Minibinder design against a restriction endonuclease S subunit

The site on restriction endonuclease subunit S from Lactobacillaceae posed a problem of mixed chemistry. Its helices presented a nonpolar patch of phenylalanine, leucine, valine, isoleucine and proline, bordered by asparagines, glutamates and lysines. A binder had to cover that patch while leaving the polar groups around it with partners or access to water. All structures and binding outcomes described here were computed, and none was measured.

The target sequence, possibly a single domain of the protein: MNDNLVKFAEVLFSEEFNSNEEILLSNYLLPKRGRNLLKKNVIPGKFPVVAGGLKPTAFHNTYNTKTPVVTISASGANAGYVQIWGQPVWSSDSSYIDTTITKNVYFWYLLLKKYQKQIFDAQTGSAQPHIYPKHIGNLLIPNISENSIKKFNTLISPIFDKIFQNDTENNK

The starting minibinder, 77 residues long: MSRRDRMEAAFLALLERLKAEVGDPSQYEPVRARYRAEVREILARYGGSPSDARFYLRILDNVVDYLYERAERRARR

This is the structural model for those sequences.
Amino acid sequence: MNDNLVKFAEVLFSEEFNSNEEILLSNYLLPKRGRNLLKKNVIPGKFPVVAGGLKPTAFHNTYNTKTPVVTISASGANAGYVQIWGQPVWSSDSSYIDTTITKNVYFWYLLLKKYQKQIFDAQTGSAQPHIYPKHIGNLLIPNISENSIKKFNTLISPIFDKIFQNDTENNK
Amino acid sequence: MSRRDRMEAAFLALLERLKAEVGDPSQYEPVRARYRAEVREILARYGGSPSDARFYLRILDNVVDYLYERAERRARR
């Protein structure tokens, strides 16, 4: 269900990338780095702990993000893996973009998802791959006006509301 | 592939066609009437709910309005 809703939003997103000029993503924003949470300090709870993998490593009793939030895994074979959450999370070995950074979180999720392969290709460290905020900031993206970003984010918000509603219902 | 998956794929295909079609403002009302009828046909074919109808009509109405408004702005330049 949610895969086709994300594809629905992606089809709309392709219309906004017709600029001939590219600019560094860091001219718009940088993700914040998460805060490490040692296993011994985890107190069982409902908030995902988001680290280097594709799935939460634990569920903790508190969080360090606002919602919605995009997470970007920081270490391991899947460093750079982009996810979006309709609930607060504890970002640990990951970076995040939440509403403390931008109100247009859905737009940035779709953009980073489009660049997922390039983000994976930017991994550094042969023994332990890493992706940090600077790797995200160094992406070259079309120069899109802030007004266009805001309009598009508003257009697609109902799709993400539905996605997060479905996630809540499936977890019950 | 489930019935719901096929329904969602049909709505995705409808969206793709609308993106390619929208441009001429004189076609706004005929285009609107057609995709709203196609929503009903897709729901009937795949057993979609009234909730599905409200969701897809809301999204498609908003998207088509956005695309025509953008087309008008580009024509004024």

The binder met the target with its first and third helices. Binder Leu15, Phe55, Ile59 and Val63 lay against the nonpolar patch, while binder Lys19 and Arg70 paired with target Glu15 and Glu16, respectively. Each trial made one replacement in the parent, meaning the best design up to that point, and was judged against it.

Trial 1, p.Glu8Lys in the first helix, was predicted to impair binding. Binder Glu8 had rested against target Met1 and Asn4. The lysine stayed against Asn4 and formed a hydrogen bond to the Met1 backbone. That bond apparently did not compensate for losing the carboxylate, which may have been the better partner for this end of the target. Glutamate was retained.

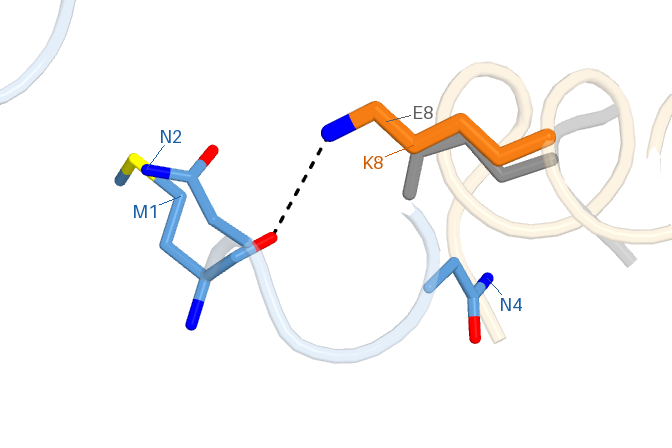
Binder p.Glu8Lys beside target Met1, Asn2 and Asn4, with the old side chain in gray, the new one in orange and target residues in blue. Each close-up shows one of several predicted models, with close polar atoms joined by dashes; only those that persist from model to model count as bonds in the text.

Trial 2 introduced p.Arg58Tyr in the third helix, and the modelled interaction got stronger. Both side chains leaned on target Pro158. Aromatic rings often stack well against proline, so tyrosine plausibly gave the same partner a better surface than the flexible, charged arginine had. This design became the parent.

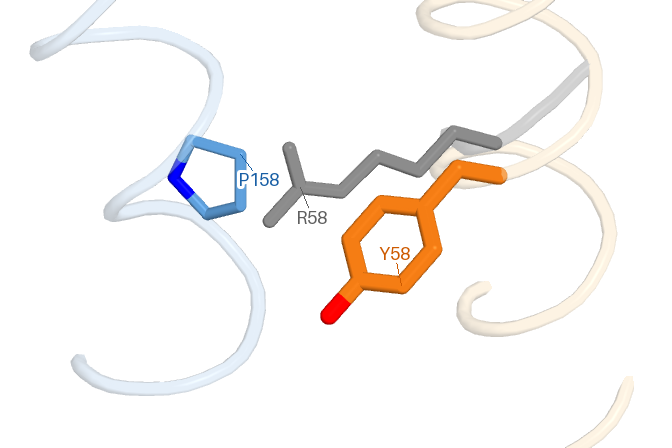
Binder p.Arg58Tyr beside target Pro158.

In trial 3, p.Leu12Arg in the first helix was expected to enhance affinity. The parent's leucine had touched target Lys7. Arginine lay along both Lys7 and Phe8 and hydrogen bonded to target Asn4, which also gained a bond from binder Asp5. Its long chain seemed to supply nonpolar contact while carrying a polar tip to the edge of the patch. The replacement was carried forward.

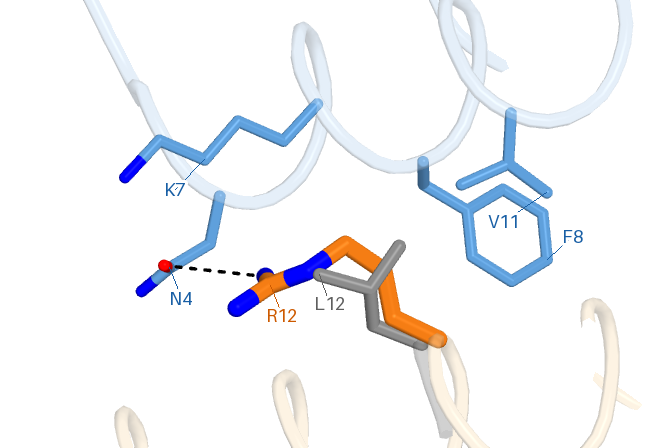
Binder p.Leu12Arg with target Asn4, Lys7, Phe8 and Val11.

Trial 4, p.Tyr56Gln in the third helix, came out far behind in the prediction. Binder Tyr56 had sat against target Phe8, and the glutamine variant could not be placed reliably on the target. There were thus no new contacts to interpret, though the loss of aromatic cover for Phe8 was a reasonable suspect. Tyrosine stayed.

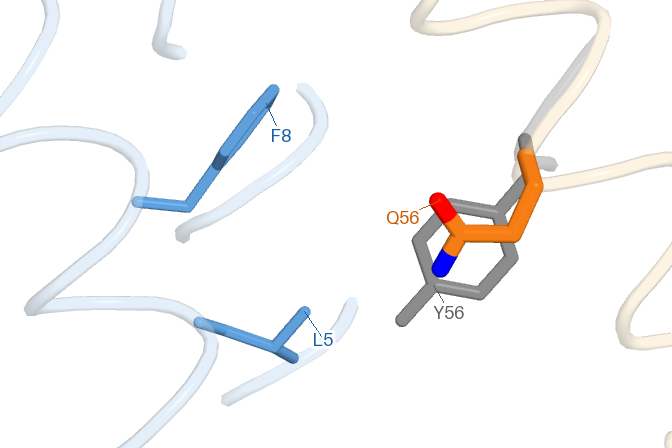
Binder p.Tyr56Gln near target Leu5 and Phe8.

With p.Tyr66Phe in trial 5, the modelled interaction got weaker. From the third helix, binder Tyr66 had hydrogen bonded to target Glu16 and touched Leu155. Phenylalanine remained in contact with both but had no hydroxyl to offer the glutamate, which suggested that the bond contributed something beyond the ring. The parent was kept.

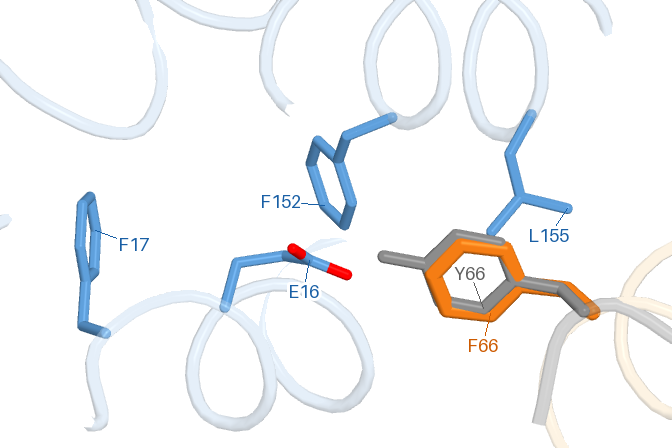
Binder p.Tyr66Phe among target Glu16, Phe17, Phe152 and Leu155.

Trial 6 made p.Leu57Phe in the third helix and was predicted to improve binding. Neither side chain contacted the target consistently, although a salt bridge appeared between binder Asp52 and target Lys162. The larger ring may have adjusted the binder's own packing, but the contacts did not establish a cause. Phe57 joined Arg12 and Tyr58 in the parent.

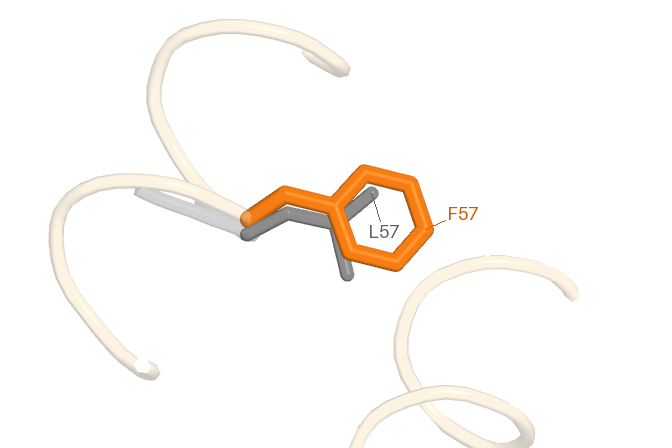
Binder p.Leu57Phe, with no target residue near enough to be drawn.

Trial 7, p.Arg12Leu, restored the starting residue and was expected to reduce affinity. In this parent, binder Arg12 spanned target Lys7, Phe8 and Val11, whereas leucine reached only Lys7 and Phe8. Binder Glu8 lost its hydrogen bonds to target Asn2 and Asn4, and the bond from binder Asp5 to Asn4 gave way to one involving backbone. Arginine, which appeared to support this neighboring polar network, remained in place.

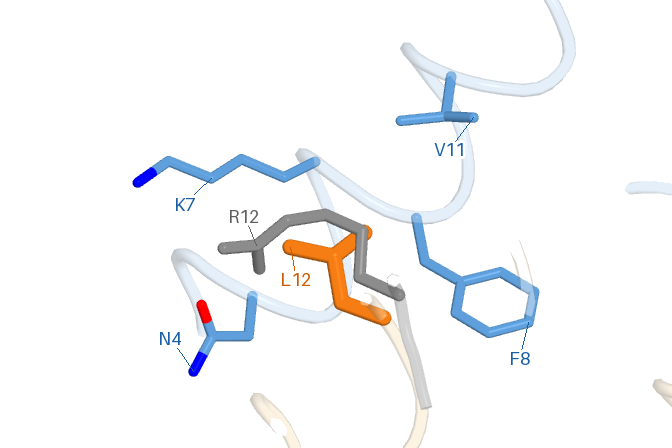
Binder p.Arg12Leu with target Asn4, Lys7, Phe8 and Val11.

In trial 8, p.Pro50Asp near the start of the third helix came out behind in the prediction. Neither residue had a stable target partner. Elsewhere, binder Tyr66 gained contact with target Lys151 and Phe152, while binder Leu15 lost touch with target Val11 and Leu12. Any effect was probably indirect, perhaps through the way the helices sat together. Proline was retained.

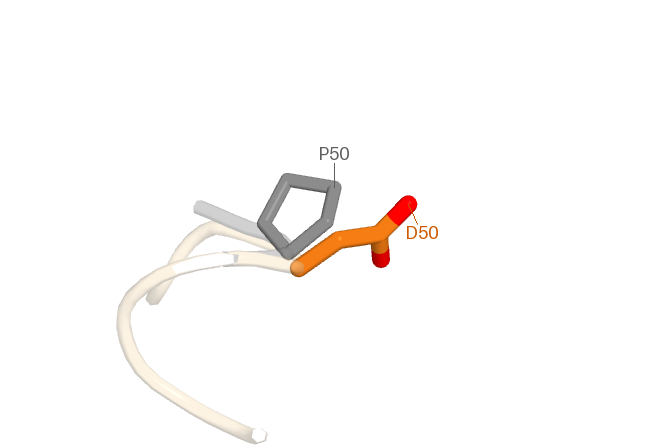
Binder p.Pro50Asp, with no target residue within drawing range.

Trial 9, p.Ser51Asp at the next position, left predicted binding about the same. Serine had only grazed target Lys162, and aspartate made no lasting contact. The salt bridge from binder Asp52 to Lys162 also disappeared, so adding a negative charge near the lysine produced no extra pairing. The replacement was not adopted.

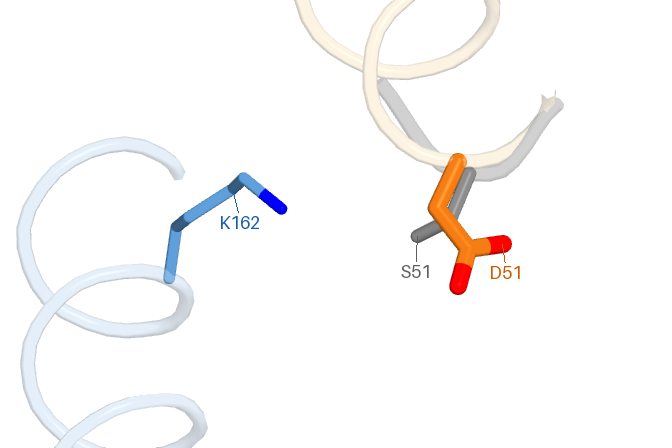
Binder p.Ser51Asp near target Lys162.

For p.Arg73Glu in trial 10, expected affinity was essentially unchanged. Binder Arg73, late in the third helix, had been close to the similarly charged target Lys151. Glutamate removed that apparent repulsion but only brushed the lysine, while binder Arg70 gained a hydrogen bond to the backbone of target Glu16. Water may have screened the charges at this edge. The parent stood.

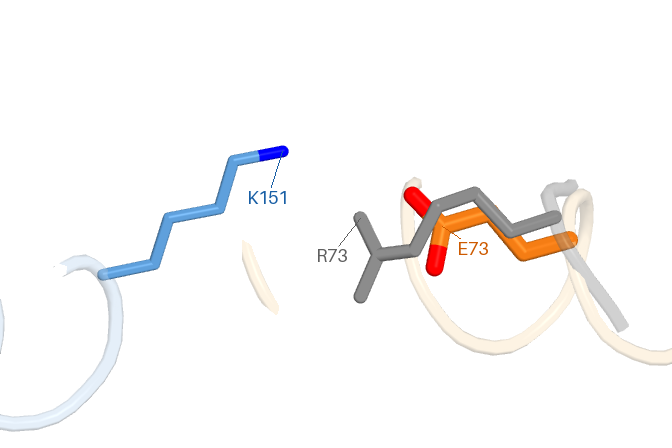
Binder p.Arg73Glu near target Lys151.

Trial 11, p.Lys19Ala in the first helix, was predicted to impair binding severely. Binder Lys19 had lain against target Val11 and hydrogen bonded to its backbone. With alanine, no dependable bound arrangement emerged. A methyl group has neither the reach nor the hydrogen bond donor of lysine, and either loss could have mattered. Lysine was kept.

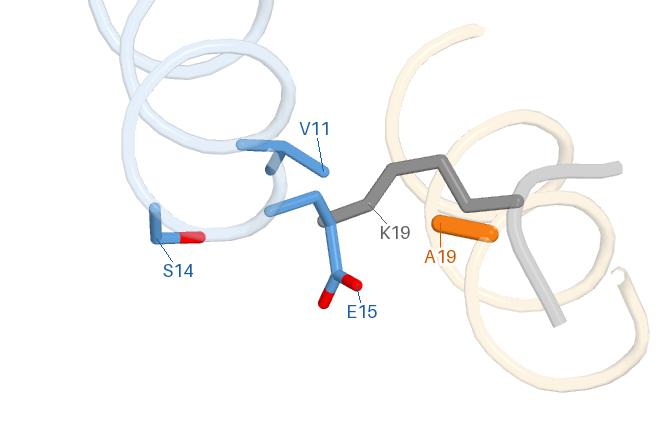
Binder p.Lys19Ala with target Val11, Ser14 and Glu15.

Trial 12 tested p.Tyr66Met, and the modelled interaction got much weaker. Methionine touched target Leu12 and Glu16, giving up tyrosine's bond to Glu16 and its contact with Leu155. The binder shifted: its Phe11 met target Phe8, its Arg12 came near the positive charge of target Lys7, and its Asp5 and Glu8 lost their bonds to the target asparagines. Set beside the smaller penalty for phenylalanine, this implied that both ring and hydroxyl mattered. Tyr66 stayed.

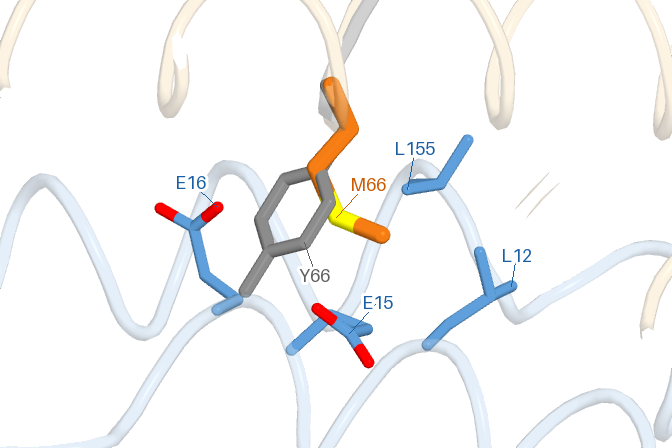
Binder p.Tyr66Met with target Leu12, Glu15, Glu16 and Leu155, the old binder superimposed on the new pose.

In trial 13, p.Arg12Gln was expected to reduce affinity sharply. Glutamine preserved arginine's contacts with target Lys7 and Val11 but not the one with Phe8. Leucine had kept Phe8 in trial 7 and cost less, so covering this ring probably counted, and a polar tip alone was no substitute for arginine. The variant was set aside.

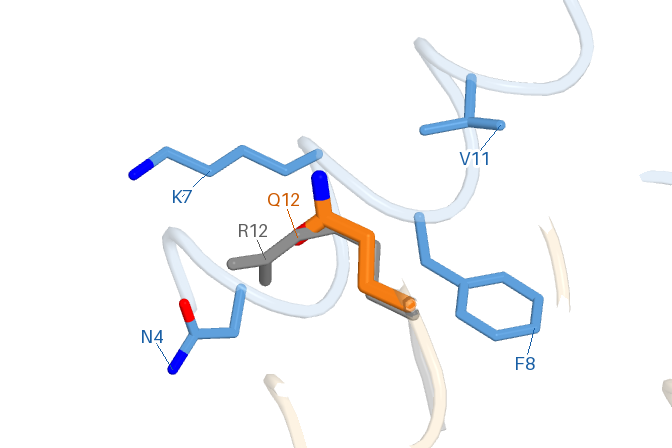
Binder p.Arg12Gln with target Asn4, Lys7, Phe8 and Val11.

Trial 14, p.Phe55Gln in the third helix, fell far behind the parent in the prediction. Binder Phe55 had covered target Pro158, Ile159 and Lys162. Glutamine kept only Lys162 and hydrogen bonded to target Gln165. The binder settled differently, with its Glu8 leaving target Asn4 to pair with Lys162 and its Arg4 approaching that same lysine. The new polar contacts seemed a poor exchange for a ring on nonpolar surface, and phenylalanine was retained.

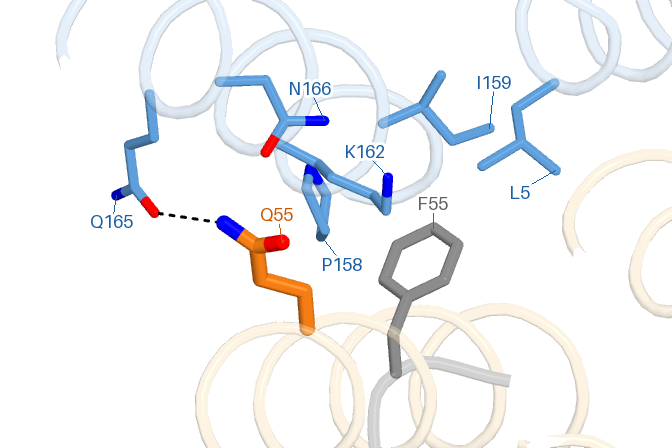
Binder p.Phe55Gln with target Pro158, Ile159, Lys162 and Gln165.

Trial 15 made p.Arg74Glu and came out about level in the prediction. Binder Arg74, toward the end of the third helix, had made only glancing contact with target Glu15 and Glu16, and glutamate found no regular partner. As in trial 9, the bridge between binder Asp52 and target Lys162 vanished without evident cost, which argued against it as the source of the gain in trial 6. The parent was unchanged.

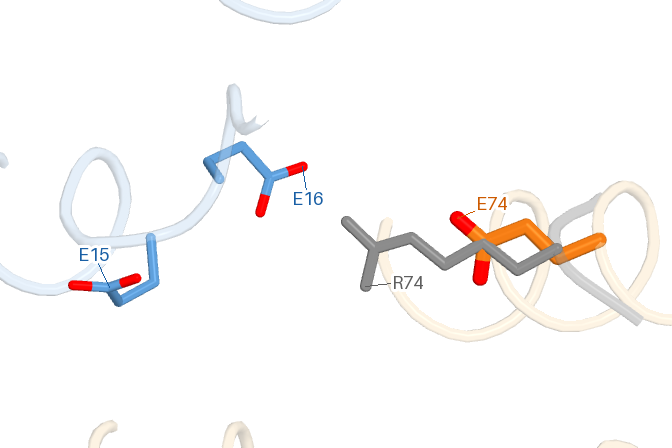
Binder p.Arg74Glu near target Glu15 and Glu16.

In trial 16, p.Asn62Tyr in the middle of the third helix was predicted to impair binding greatly. Asparagine had scarcely reached target Leu155, whereas tyrosine rested against it. The binder moved, however, and its Asp5 and Glu8 lost their bonds to target Asn4 while its Arg12 came off target Val11. The ring may have been too bulky to fit without disturbing the first helix's contacts. Asparagine was kept.

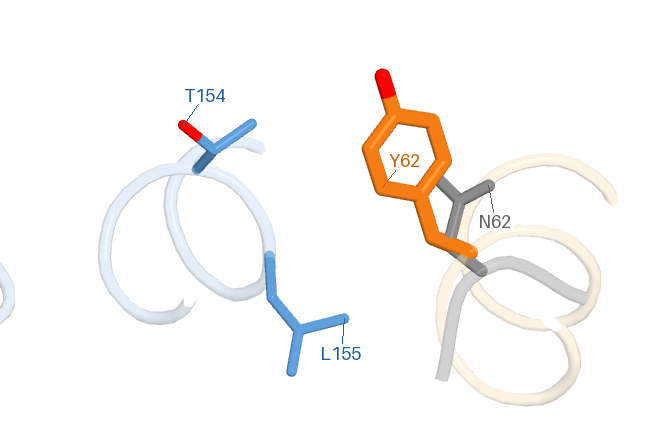
Binder p.Asn62Tyr beside target Thr154 and Leu155.

The best design overall came from trial 6 and combined p.Leu12Arg, p.Leu57Phe and p.Arg58Tyr. It came out far ahead of the starting design in the prediction, with a confidently modelled interface.

Its sequence: MSRRDRMEAAFRALLERLKAEVGDPSQYEPVRARYRAEVREILARYGGSPSDARFYFYILDNVVDYLYERAERRARR

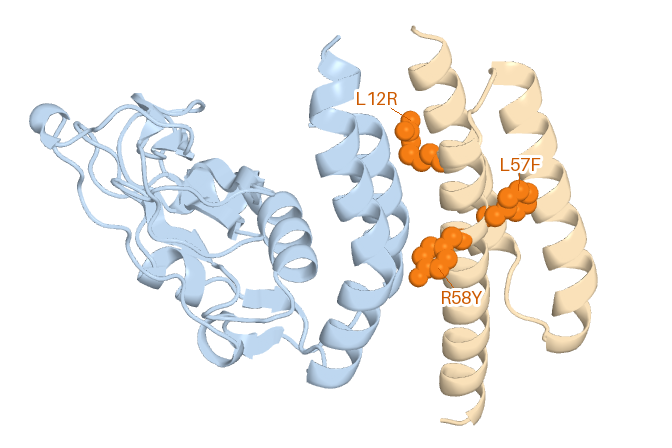
The final complex, with the target in pale blue, the binder in pale orange and the side chains that differ from the start as orange spheres.

For this target, the predictions favored aromatic cover of the nonpolar patch: binder Phe55 over target Pro158 and Ile159, binder Tyr56 on target Phe8, and binder Tyr58 on Pro158. Binder Leu15, Ile59 and Val63 completed that surface but were never varied, and binder Phe57 seemed to help indirectly. At the border, the favored side chains combined nonpolar bulk with a polar end: binder Arg12 across target Lys7, Phe8 and Val11, binder Lys19 bonded to the Val11 backbone, and binder Tyr66 linking target Leu155 and Glu16. Glutamate was preferred to lysine at binder position 8, facing target Asn2 and Asn4.

The predictions disfavored glutamine at binder positions 12, 55 and 56, shortening Lys19 to alanine, removing the hydroxyl or ring of Tyr66, a bulky ring at position 62, and aspartate in place of Pro50. Acidic replacements at the peripheral binder positions 51, 73 and 74 made little difference to expected affinity.